# Designing a nanobody against a SirA-like domain-containing protein

The target is a bacterial SirA-like domain-containing protein.

Target sequence: MHDASTPVQNLAPDEVFDVRGETCPFPAMYSQRKLKKLPAGRVIEILIDHPPAAEETVPGICAEKNWPYHSVKEDGYWRIKVFKTHP

Starting nanobody, numbered sequentially along its chain: QVQLQESGGGLVQAGGSLRLSCAASGNINDDIFLGWYRQAPGKEREFVAGIYDTVINYADSVKGRFTISRDNAKNTVYLQMNSLKPEDTAVYYCAAVNLLTREEYWGQGTQVTVSS

Predicted complex (target, then binder):
């Protein structure tokens, strides 16, 4: 069980979900469905190489739901860690 | 296992409007993305607009001019196309994608022709 007071970047992910290589709009769509179905209390790391999904869609969902997240830009893709604190 | 039926295409003058419909039937569940693609002669098929749950995405070339909507009671998706331009001329395809399995289903296409 993850501690909500720990910064999300310091939490170990429970799973990694890779949507790199998918064409528009599916990086965003697969990520949305995955986050919707993810059990509360889990930490997921999403790998995305599609800028709108990584910069707008996933952060937008997390901001709307008030789920902590941390994004790191790698060479050619983003690693986004999301703590789904509640449904 | 998903069937799609498009309608509403036709010939319209530049600046005009058309509304496309796509009736979806078969195994429709909450994993299904519904959207529109188009293919102009000599070009590759491109994404236009799509809807999954409450989230909508548009291609940059149609933002502000096209609106996608869904009537869940009828399992029907609509594409309202306003301010049409000759470059919007294409065959428009309805598509469904199972976001769990990544399996794709396609309609037959409907022709949209925008005259200058």
């Amino acid at each position: 069980m993850h501690d909500a007071s720990t910064p999300v970047q310091n939490l170990a992910p429970d799973e990694v979900f890779d949507v790199r290589g998918e064409t528009c709009p599916f990086p965003a769509m697969y990520s949305q469905r995955k986050l919707k179905k993810l059990p509360a209390g889990r930490v997921i790391e999403i790998l995305i190489d599609h800028p709108p999904a990584a910069e707008e869609t996933v952060p937008g969902i997390c901001a709307e739901k008030n789920w902590p997240y941390h994004s790191v830009k790698e060479d050619g893709y983003w690693r986004i860690k999301v703590f789904k604190t509640h449904p | 296992q998903v069937q799609l039926q498009e309608s509403g295409g036709g010939l319209v003058q530049a600046g005009g409007s058309l509304r496309l419909s796509c009736a979806a039937s078969g195994n429709i569940n909450d994993d299904i993305f519904l959207g529109w693609y188009r293919q102009a002669p000599g070009k590759e098929r491109e994404f236009v607009a799509g809807i999954y749950d409450t989230v909508i995405n548009y291609a940059d070339s149609v933002k502000g001019r096209f609106t996608i909507s869904r009537d869940n009671a009828k399992n029907t998706v609509y594409l309202q196309m306003n301010s049409l331009k000759p470059e919007d001329t294409a065959v428009y395809y309805c598509a469904a994608v199972n976001l769990l399995t990544r399996e794709e289903y396609w309609g037959q296409g409907t022709q949209v022709t925008v005259s200058s």

All structures and binding outcomes here are computed predictions, and none comes from a laboratory measurement.

## CDR3 and its neighbouring loops

What does L99->W do in the binder's CDR3 loop? It is predicted to weaken binding greatly. Leucine nestles among target F26, M29, Y30 and R33, whereas the tryptophan variant cannot be placed reliably. The double ring may be too bulky for this largely hydrophobic patch. The starting design remains the template, the best design so far, on which each step builds.

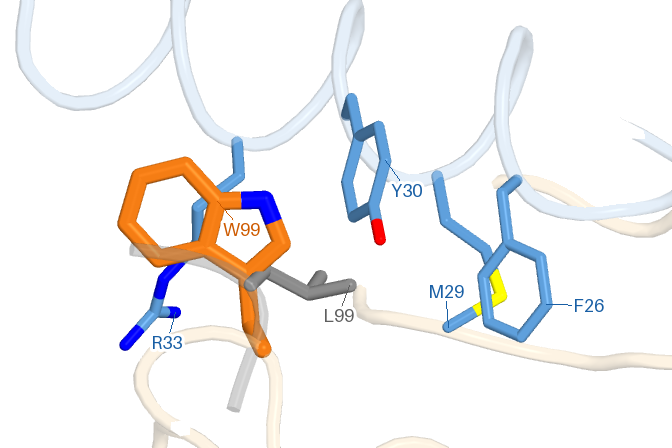
L99->W is shown with the old side chain in gray, the new one in orange, and target F26, M29, Y30 and R33 in blue. Here and below, any dashes link polar atoms that lie close in one sampled model; the discussion ignores those that don't recur across predictions.

How does the binder fare with D30->T/V55->F/L99->F, one substitution in each CDR? Predicted binding stays about the same, and the template is unchanged. F99 keeps leucine's partners, and F55 reaches target K36 as well as Q32, but T30 gives up the salt bridge to target K37. Elsewhere, target R33 gains a hydrogen bond from binder Y52 and loses touch with binder L100. Gains and losses may cancel.

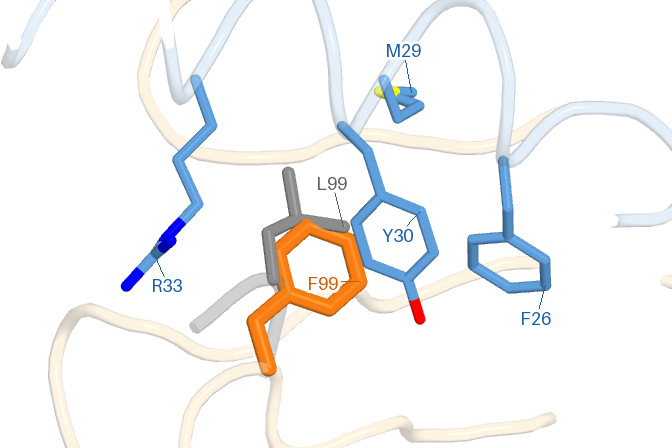
L99->F is shown among target F26, M29, Y30 and R33.

What follows from L99->Q/L100->W/R102->F, all in CDR3? This step is predicted to weaken binding severely and is dropped. In the template, L100 rests on target R33, while R102 lies against target Y30 and pairs with target E22. The variant has no dependable pose. Putting a polar amide in a hydrophobic patch and removing a salt bridge could both be costly.

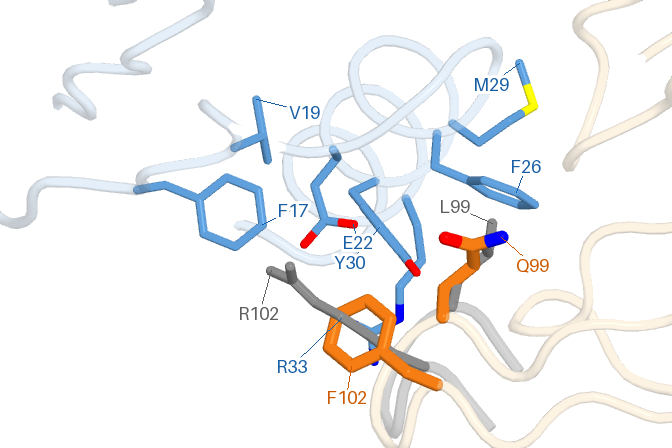
L99->Q/R102->F is laid onto the template's pose, near target E22, F26, M29, Y30 and R33.

What about F33->S/Y52->W/L99->I, across all three loops? The combination is predicted to weaken binding, so the template stays. Binder F33 covers target P25, F26 and M29, and binder Y52 lies along target Q32 and R33. The new contacts are uncertain. Serine may leave hydrophobic surface uncovered, though the larger ring at 52 or the altered branching at 99 could also matter.

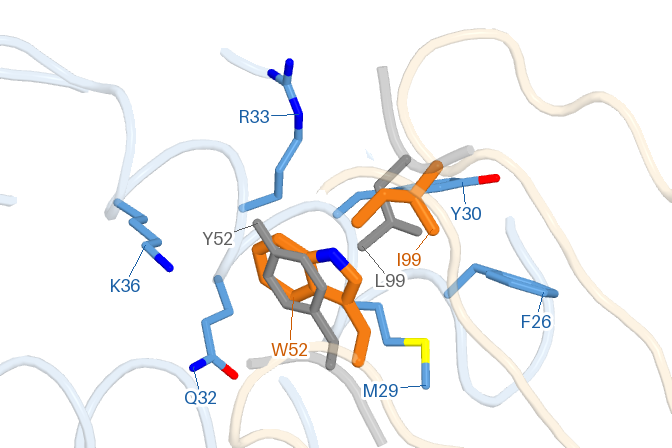
Y52->W/L99->I appears with target F26, M29, Y30, Q32, R33 and K36.

How does the binder respond to D31->A/V55->I/R102->N, again spanning the CDRs? These substitutions are predicted to weaken binding sharply and are discarded. They remove the charges that pair binder D31 with target R33 and binder R102 with target E22, while enlarging the side chain beside target Q32. Lost charge pairing is a plausible cause, but there is no trustworthy pose to support it.

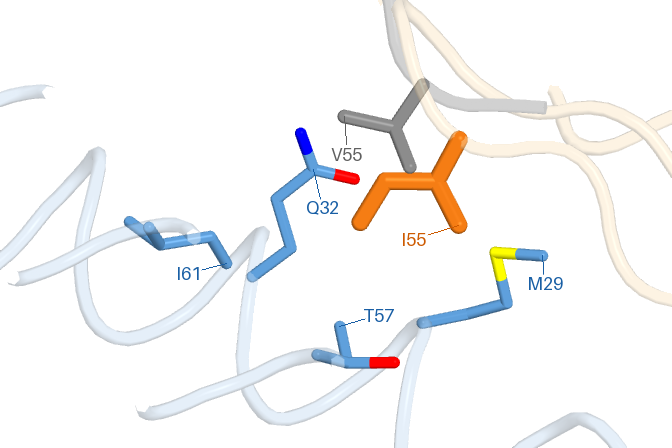
V55->I is drawn beside target M29, Q32, T57 and I61.

## The loops against the target's helices

What happens with V55->H/N57->E in CDR2, together with R102->K in CDR3? This step is predicted to strengthen binding and becomes the template. H55 keeps valine's contact with target Q32 and adds target I61. Binder N57 only grazes target P25 and M29, whereas the longer E57 settles against them. K102 preserves arginine's contacts with target E22 and Y30. Broader CDR2 packing may explain the gain, although no substitution is tested alone.

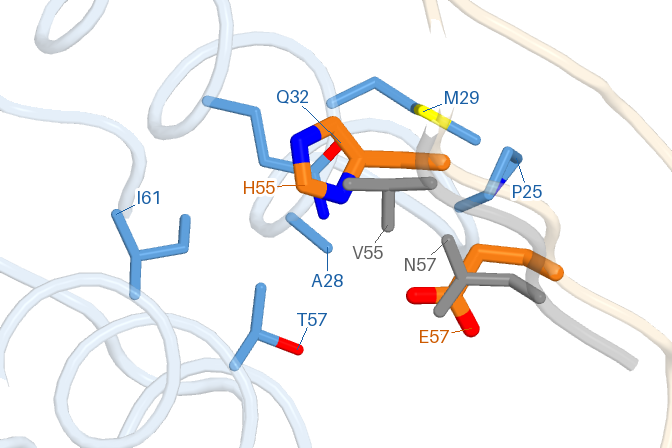
V55->H/N57->E is shown with target P25, A28, M29, Q32, T57 and I61.

What does F33->L do by itself in CDR1? Leucine is predicted to strengthen binding and is carried forward. It stays against target F26 and M29 but no longer reaches target P25, and binder K102 loses its salt bridge to target E22. Since contacts are only lost, they do not explain the improvement.

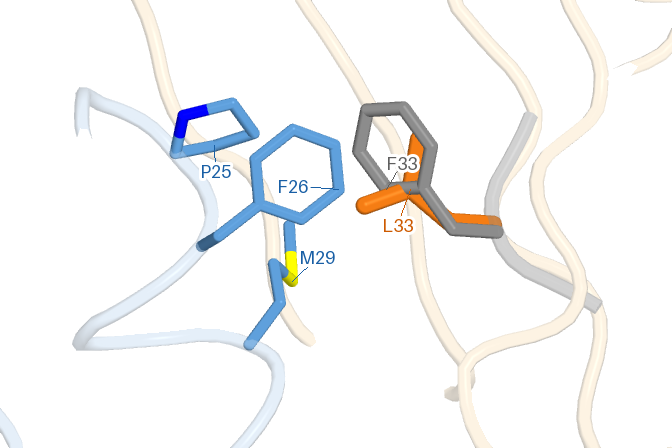
F33->L appears beside target P25, F26 and M29.

And H55->V, which restores the starting residue in CDR2? The reversal is predicted to strengthen binding and joins the template. Valine retains histidine's contacts with target Q32 and I61 and adds target M29 and T57. Binder D53 and T54 now form hydrogen bonds to target Q32, as does binder E57 to target T57. A compact hydrophobic side chain may let the loop sit closer. This also suggests that the earlier gain with H55 comes from the substitutions accompanying it.

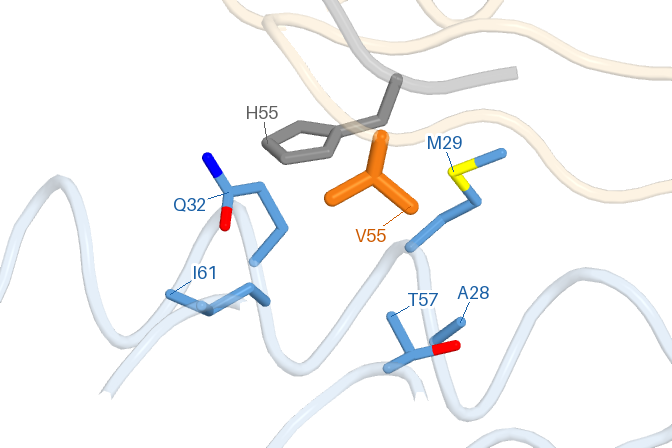
H55->V is drawn among target A28, M29, Q32, T57 and I61.

What comes of D31->Y/D53->L, replacing aspartates in CDR1 and CDR2? The pair is predicted to weaken binding greatly and is not kept. Y31 still touches target R33, and L53 touches target Q32 and K36, but the salt bridges to R33 and K36 disappear, along with the aspartate's hydrogen bond to Q32. Packing against these polar residues seems a poor replacement, even with a new backbone hydrogen bond between binder V55 and target Q32.

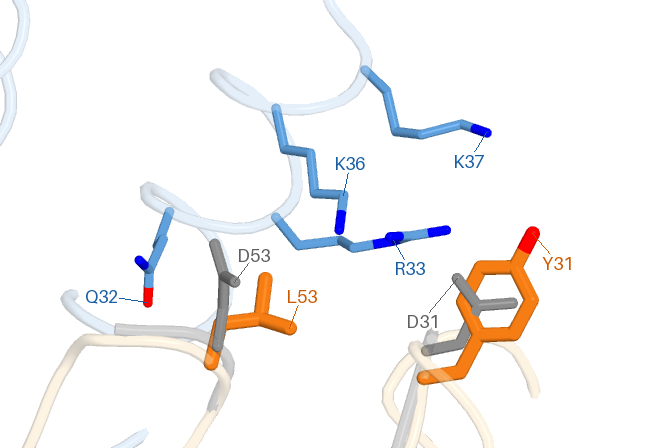
D31->Y/D53->L is shown with target Q32, R33, K36 and K37.

How does T54->F/I56->V play out in CDR2? It is predicted to strengthen binding, and both substitutions enter the template. Position 54 trades a hydrogen bond to target Q32 for a ring lying across target Q32, I61, E64 and K65. Position 56 only brushes target M29 before and after. Meanwhile, binder D53 loses its salt bridge to target K36, and binder V55 parts from target T57. The ring is the likelier contributor, since even charged side chains offer carbon stretches for packing, but its effect is not isolated.

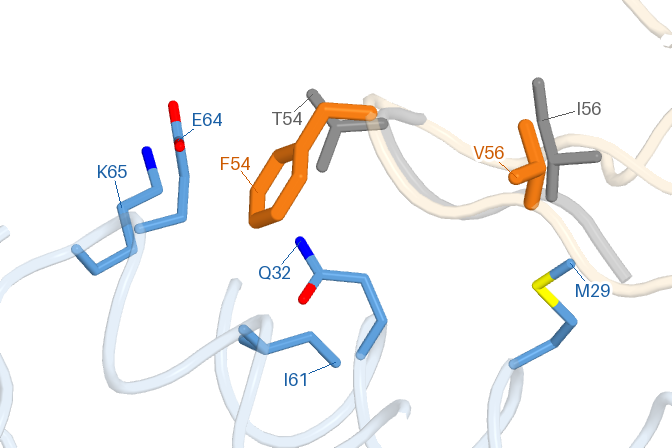
T54->F/I56->V appears with target M29, Q32, I61, E64 and K65.

## In and around CDR2

What is the effect of G50->R/Y52->F in CDR2, combined with V97->A in CDR3? Together they are predicted to weaken binding severely, leaving the template as it is. There, G50 skims target M29, Y52 lies over target M29, Q32 and R33, and V97 meets target F26. The variant's placement is unreliable. Crowding by arginine, loss of the tyrosine hydroxyl and thinner cover on target F26 are all possible causes.

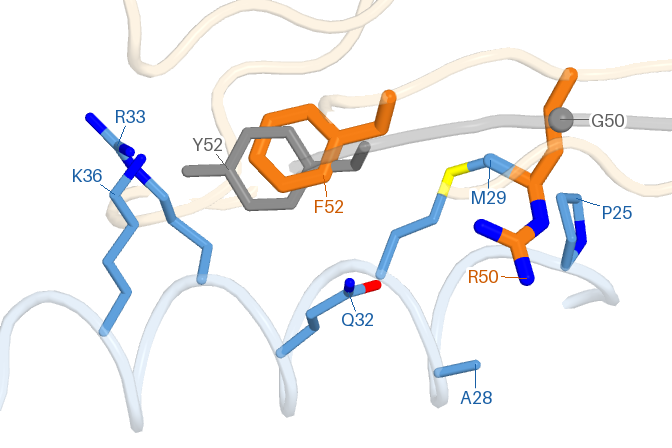
G50->R/Y52->F is drawn near target P25, A28, M29, Q32, R33 and K36.

What does the CDR2 substitution D53->L do alone? It is predicted to weaken binding greatly, so aspartate stays. Leucine leans on target Q32 and K36 but cannot make aspartate's hydrogen bond to Q32. Next door, binder F54 loses target I61, E64 and K65, although binder V55 regains target T57. The hydrogen bond may help hold the loop where the ring can reach its partners.

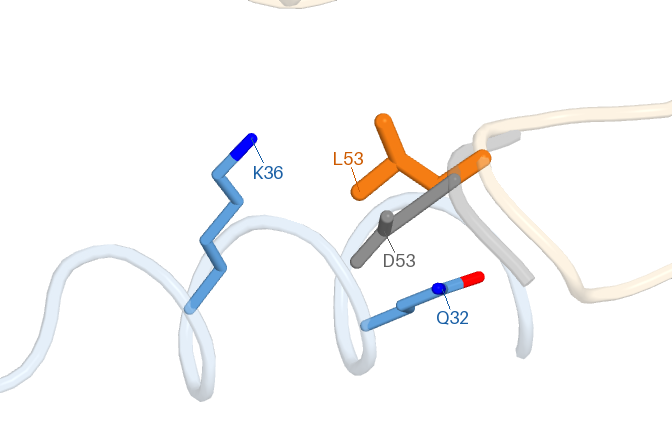
D53->L is shown beside target Q32 and K36.

Where does D30->T/D31->I/F54->L, in CDR1 and CDR2, lead? This step is predicted to weaken binding sharply and is set aside. It removes the acidic partners of target K37 and R33, along with the ring that spans target Q32, I61, E64 and K65. No clear pose emerges. Because D30->T is tolerated in an earlier combination, suspicion falls more on the other two substitutions.

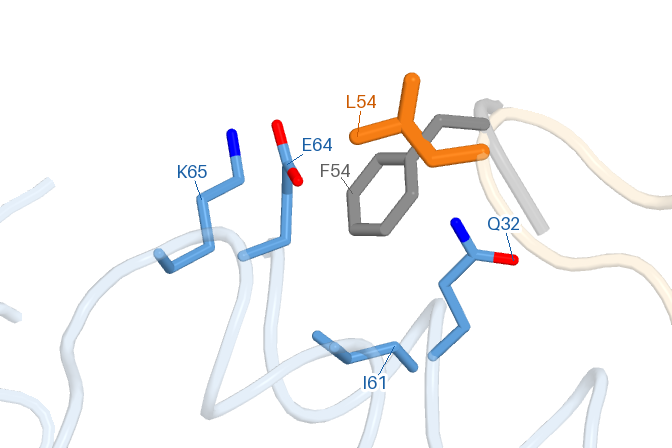
F54->L appears with target Q32, I61, E64 and K65.

What if CDR2 and CDR3 receive Y52->I/V55->A/L99->W? The set is predicted to weaken binding greatly, and the template holds. All three original side chains touch target M29, and the variant's contacts cannot be assigned with confidence. Tryptophan at 99 is already unfavorable alone in the starting design, and smaller side chains at 52 and 55 may also loosen the fit around target M29 and Q32.

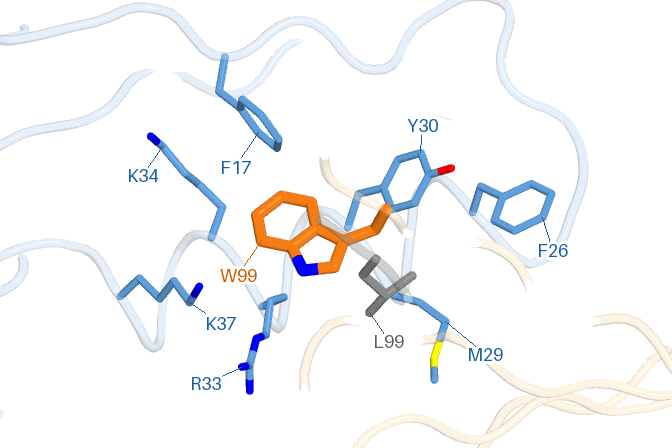
L99->W is drawn among target residues including F26, M29, Y30 and R33.

How does Y52->H, an exchange of rings in CDR2, turn out? Histidine is predicted to weaken binding by a wide margin, so tyrosine is retained. H52 still touches target M29 and R33, and it forms a hydrogen bond to target Q32 where tyrosine packs. Binder D53 regains its salt bridge to target K36, while binder F54 loses target Q32. The smaller, more polar ring may cover the site less well, but these modest shifts do not explain so large a loss.

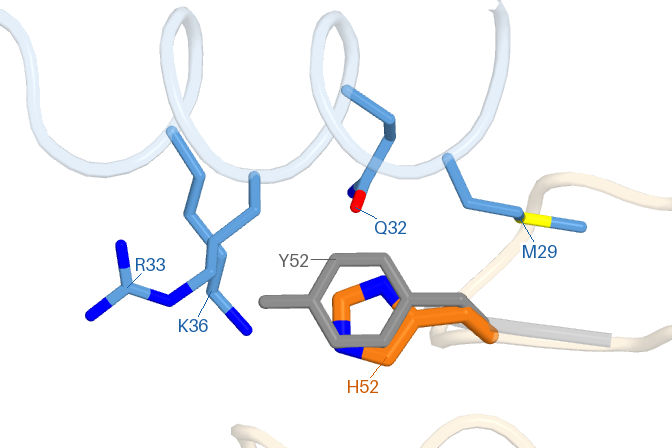
Y52->H is shown with target M29, Q32, R33 and K36.

What happens when G50->L adds a side chain at the start of CDR2? The substitution is predicted to weaken binding severely and is not adopted. Where glycine only grazes target M29, leucine reaches target P25 and F26. Binder D31 gains a salt bridge to target K37, but binder Y52 loses target M29. Bulk here may disturb neighbouring packing, which would also fit the step containing G50->R.

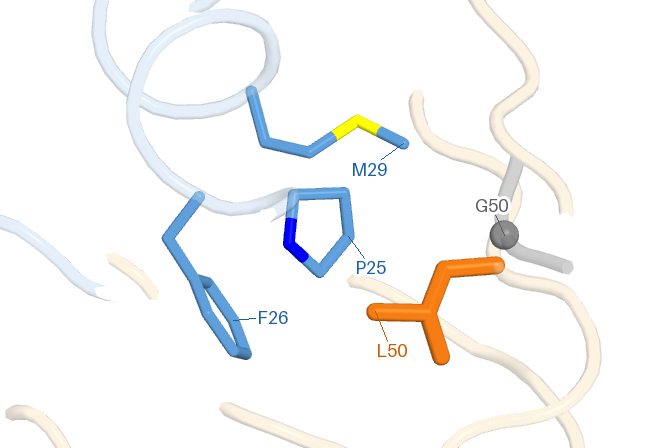
G50->L appears beside target P25, F26 and M29.

## The whole interface

The best design carries F33->L/T54->F/I56->V/N57->E/R102->K. Relative to the start, these substitutions together are predicted to strengthen binding greatly, and the interface is modelled with confidence.

Final sequence: QVQLQESGGGLVQAGGSLRLSCAASGNINDDILLGWYRQAPGKEREFVAGIYDFVVEYADSVKGRFTISRDNAKNTVYLQMNSLKPEDTAVYYCAAVNLLTKEEYWGQGTQVTVSS

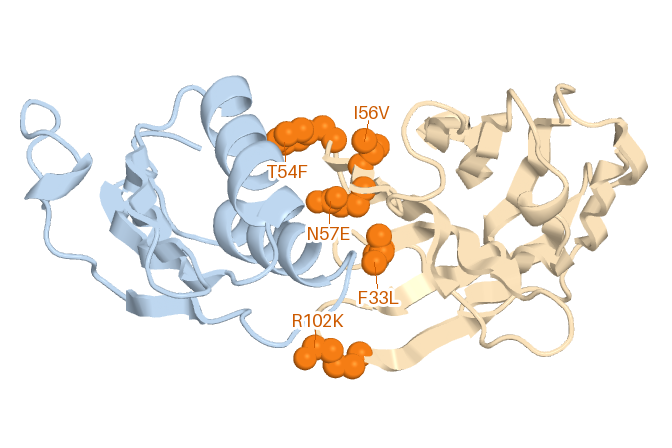
The final complex is shown with the target in pale blue, the binder in pale orange, and side chains that differ from the start as orange spheres.

The predictions favor moderately sized hydrophobic side chains over the target patch formed by F26, M29 and Y30. Binder L33, V97 and L99 supply them, while framework F47 covers target C24 and P25 and binder K102 rests on target Y30. Phenylalanine at binder position 99 is tolerated in one combination.

In CDR2, they favor tyrosine at 52 over target M29, Q32 and R33, aspartate at 53 hydrogen bonding to target Q32, and compact valine at 55. An aromatic ring at 54, reaching target I61, E64 and K65, and glutamate at 57, hydrogen bonding to target T57, also belong to the favored design, though each arrives with other substitutions. In CDR1, acidic D30 and D31 complement target K37 and R33, with the stronger, though indirect, case for keeping D31.

The predictions argue against tryptophan at binder position 99, bulk in place of G50, histidine at 52 and leucine at 53. Overall, they favor a snug hydrophobic fit that preserves the polar partners of target Q32 and R33.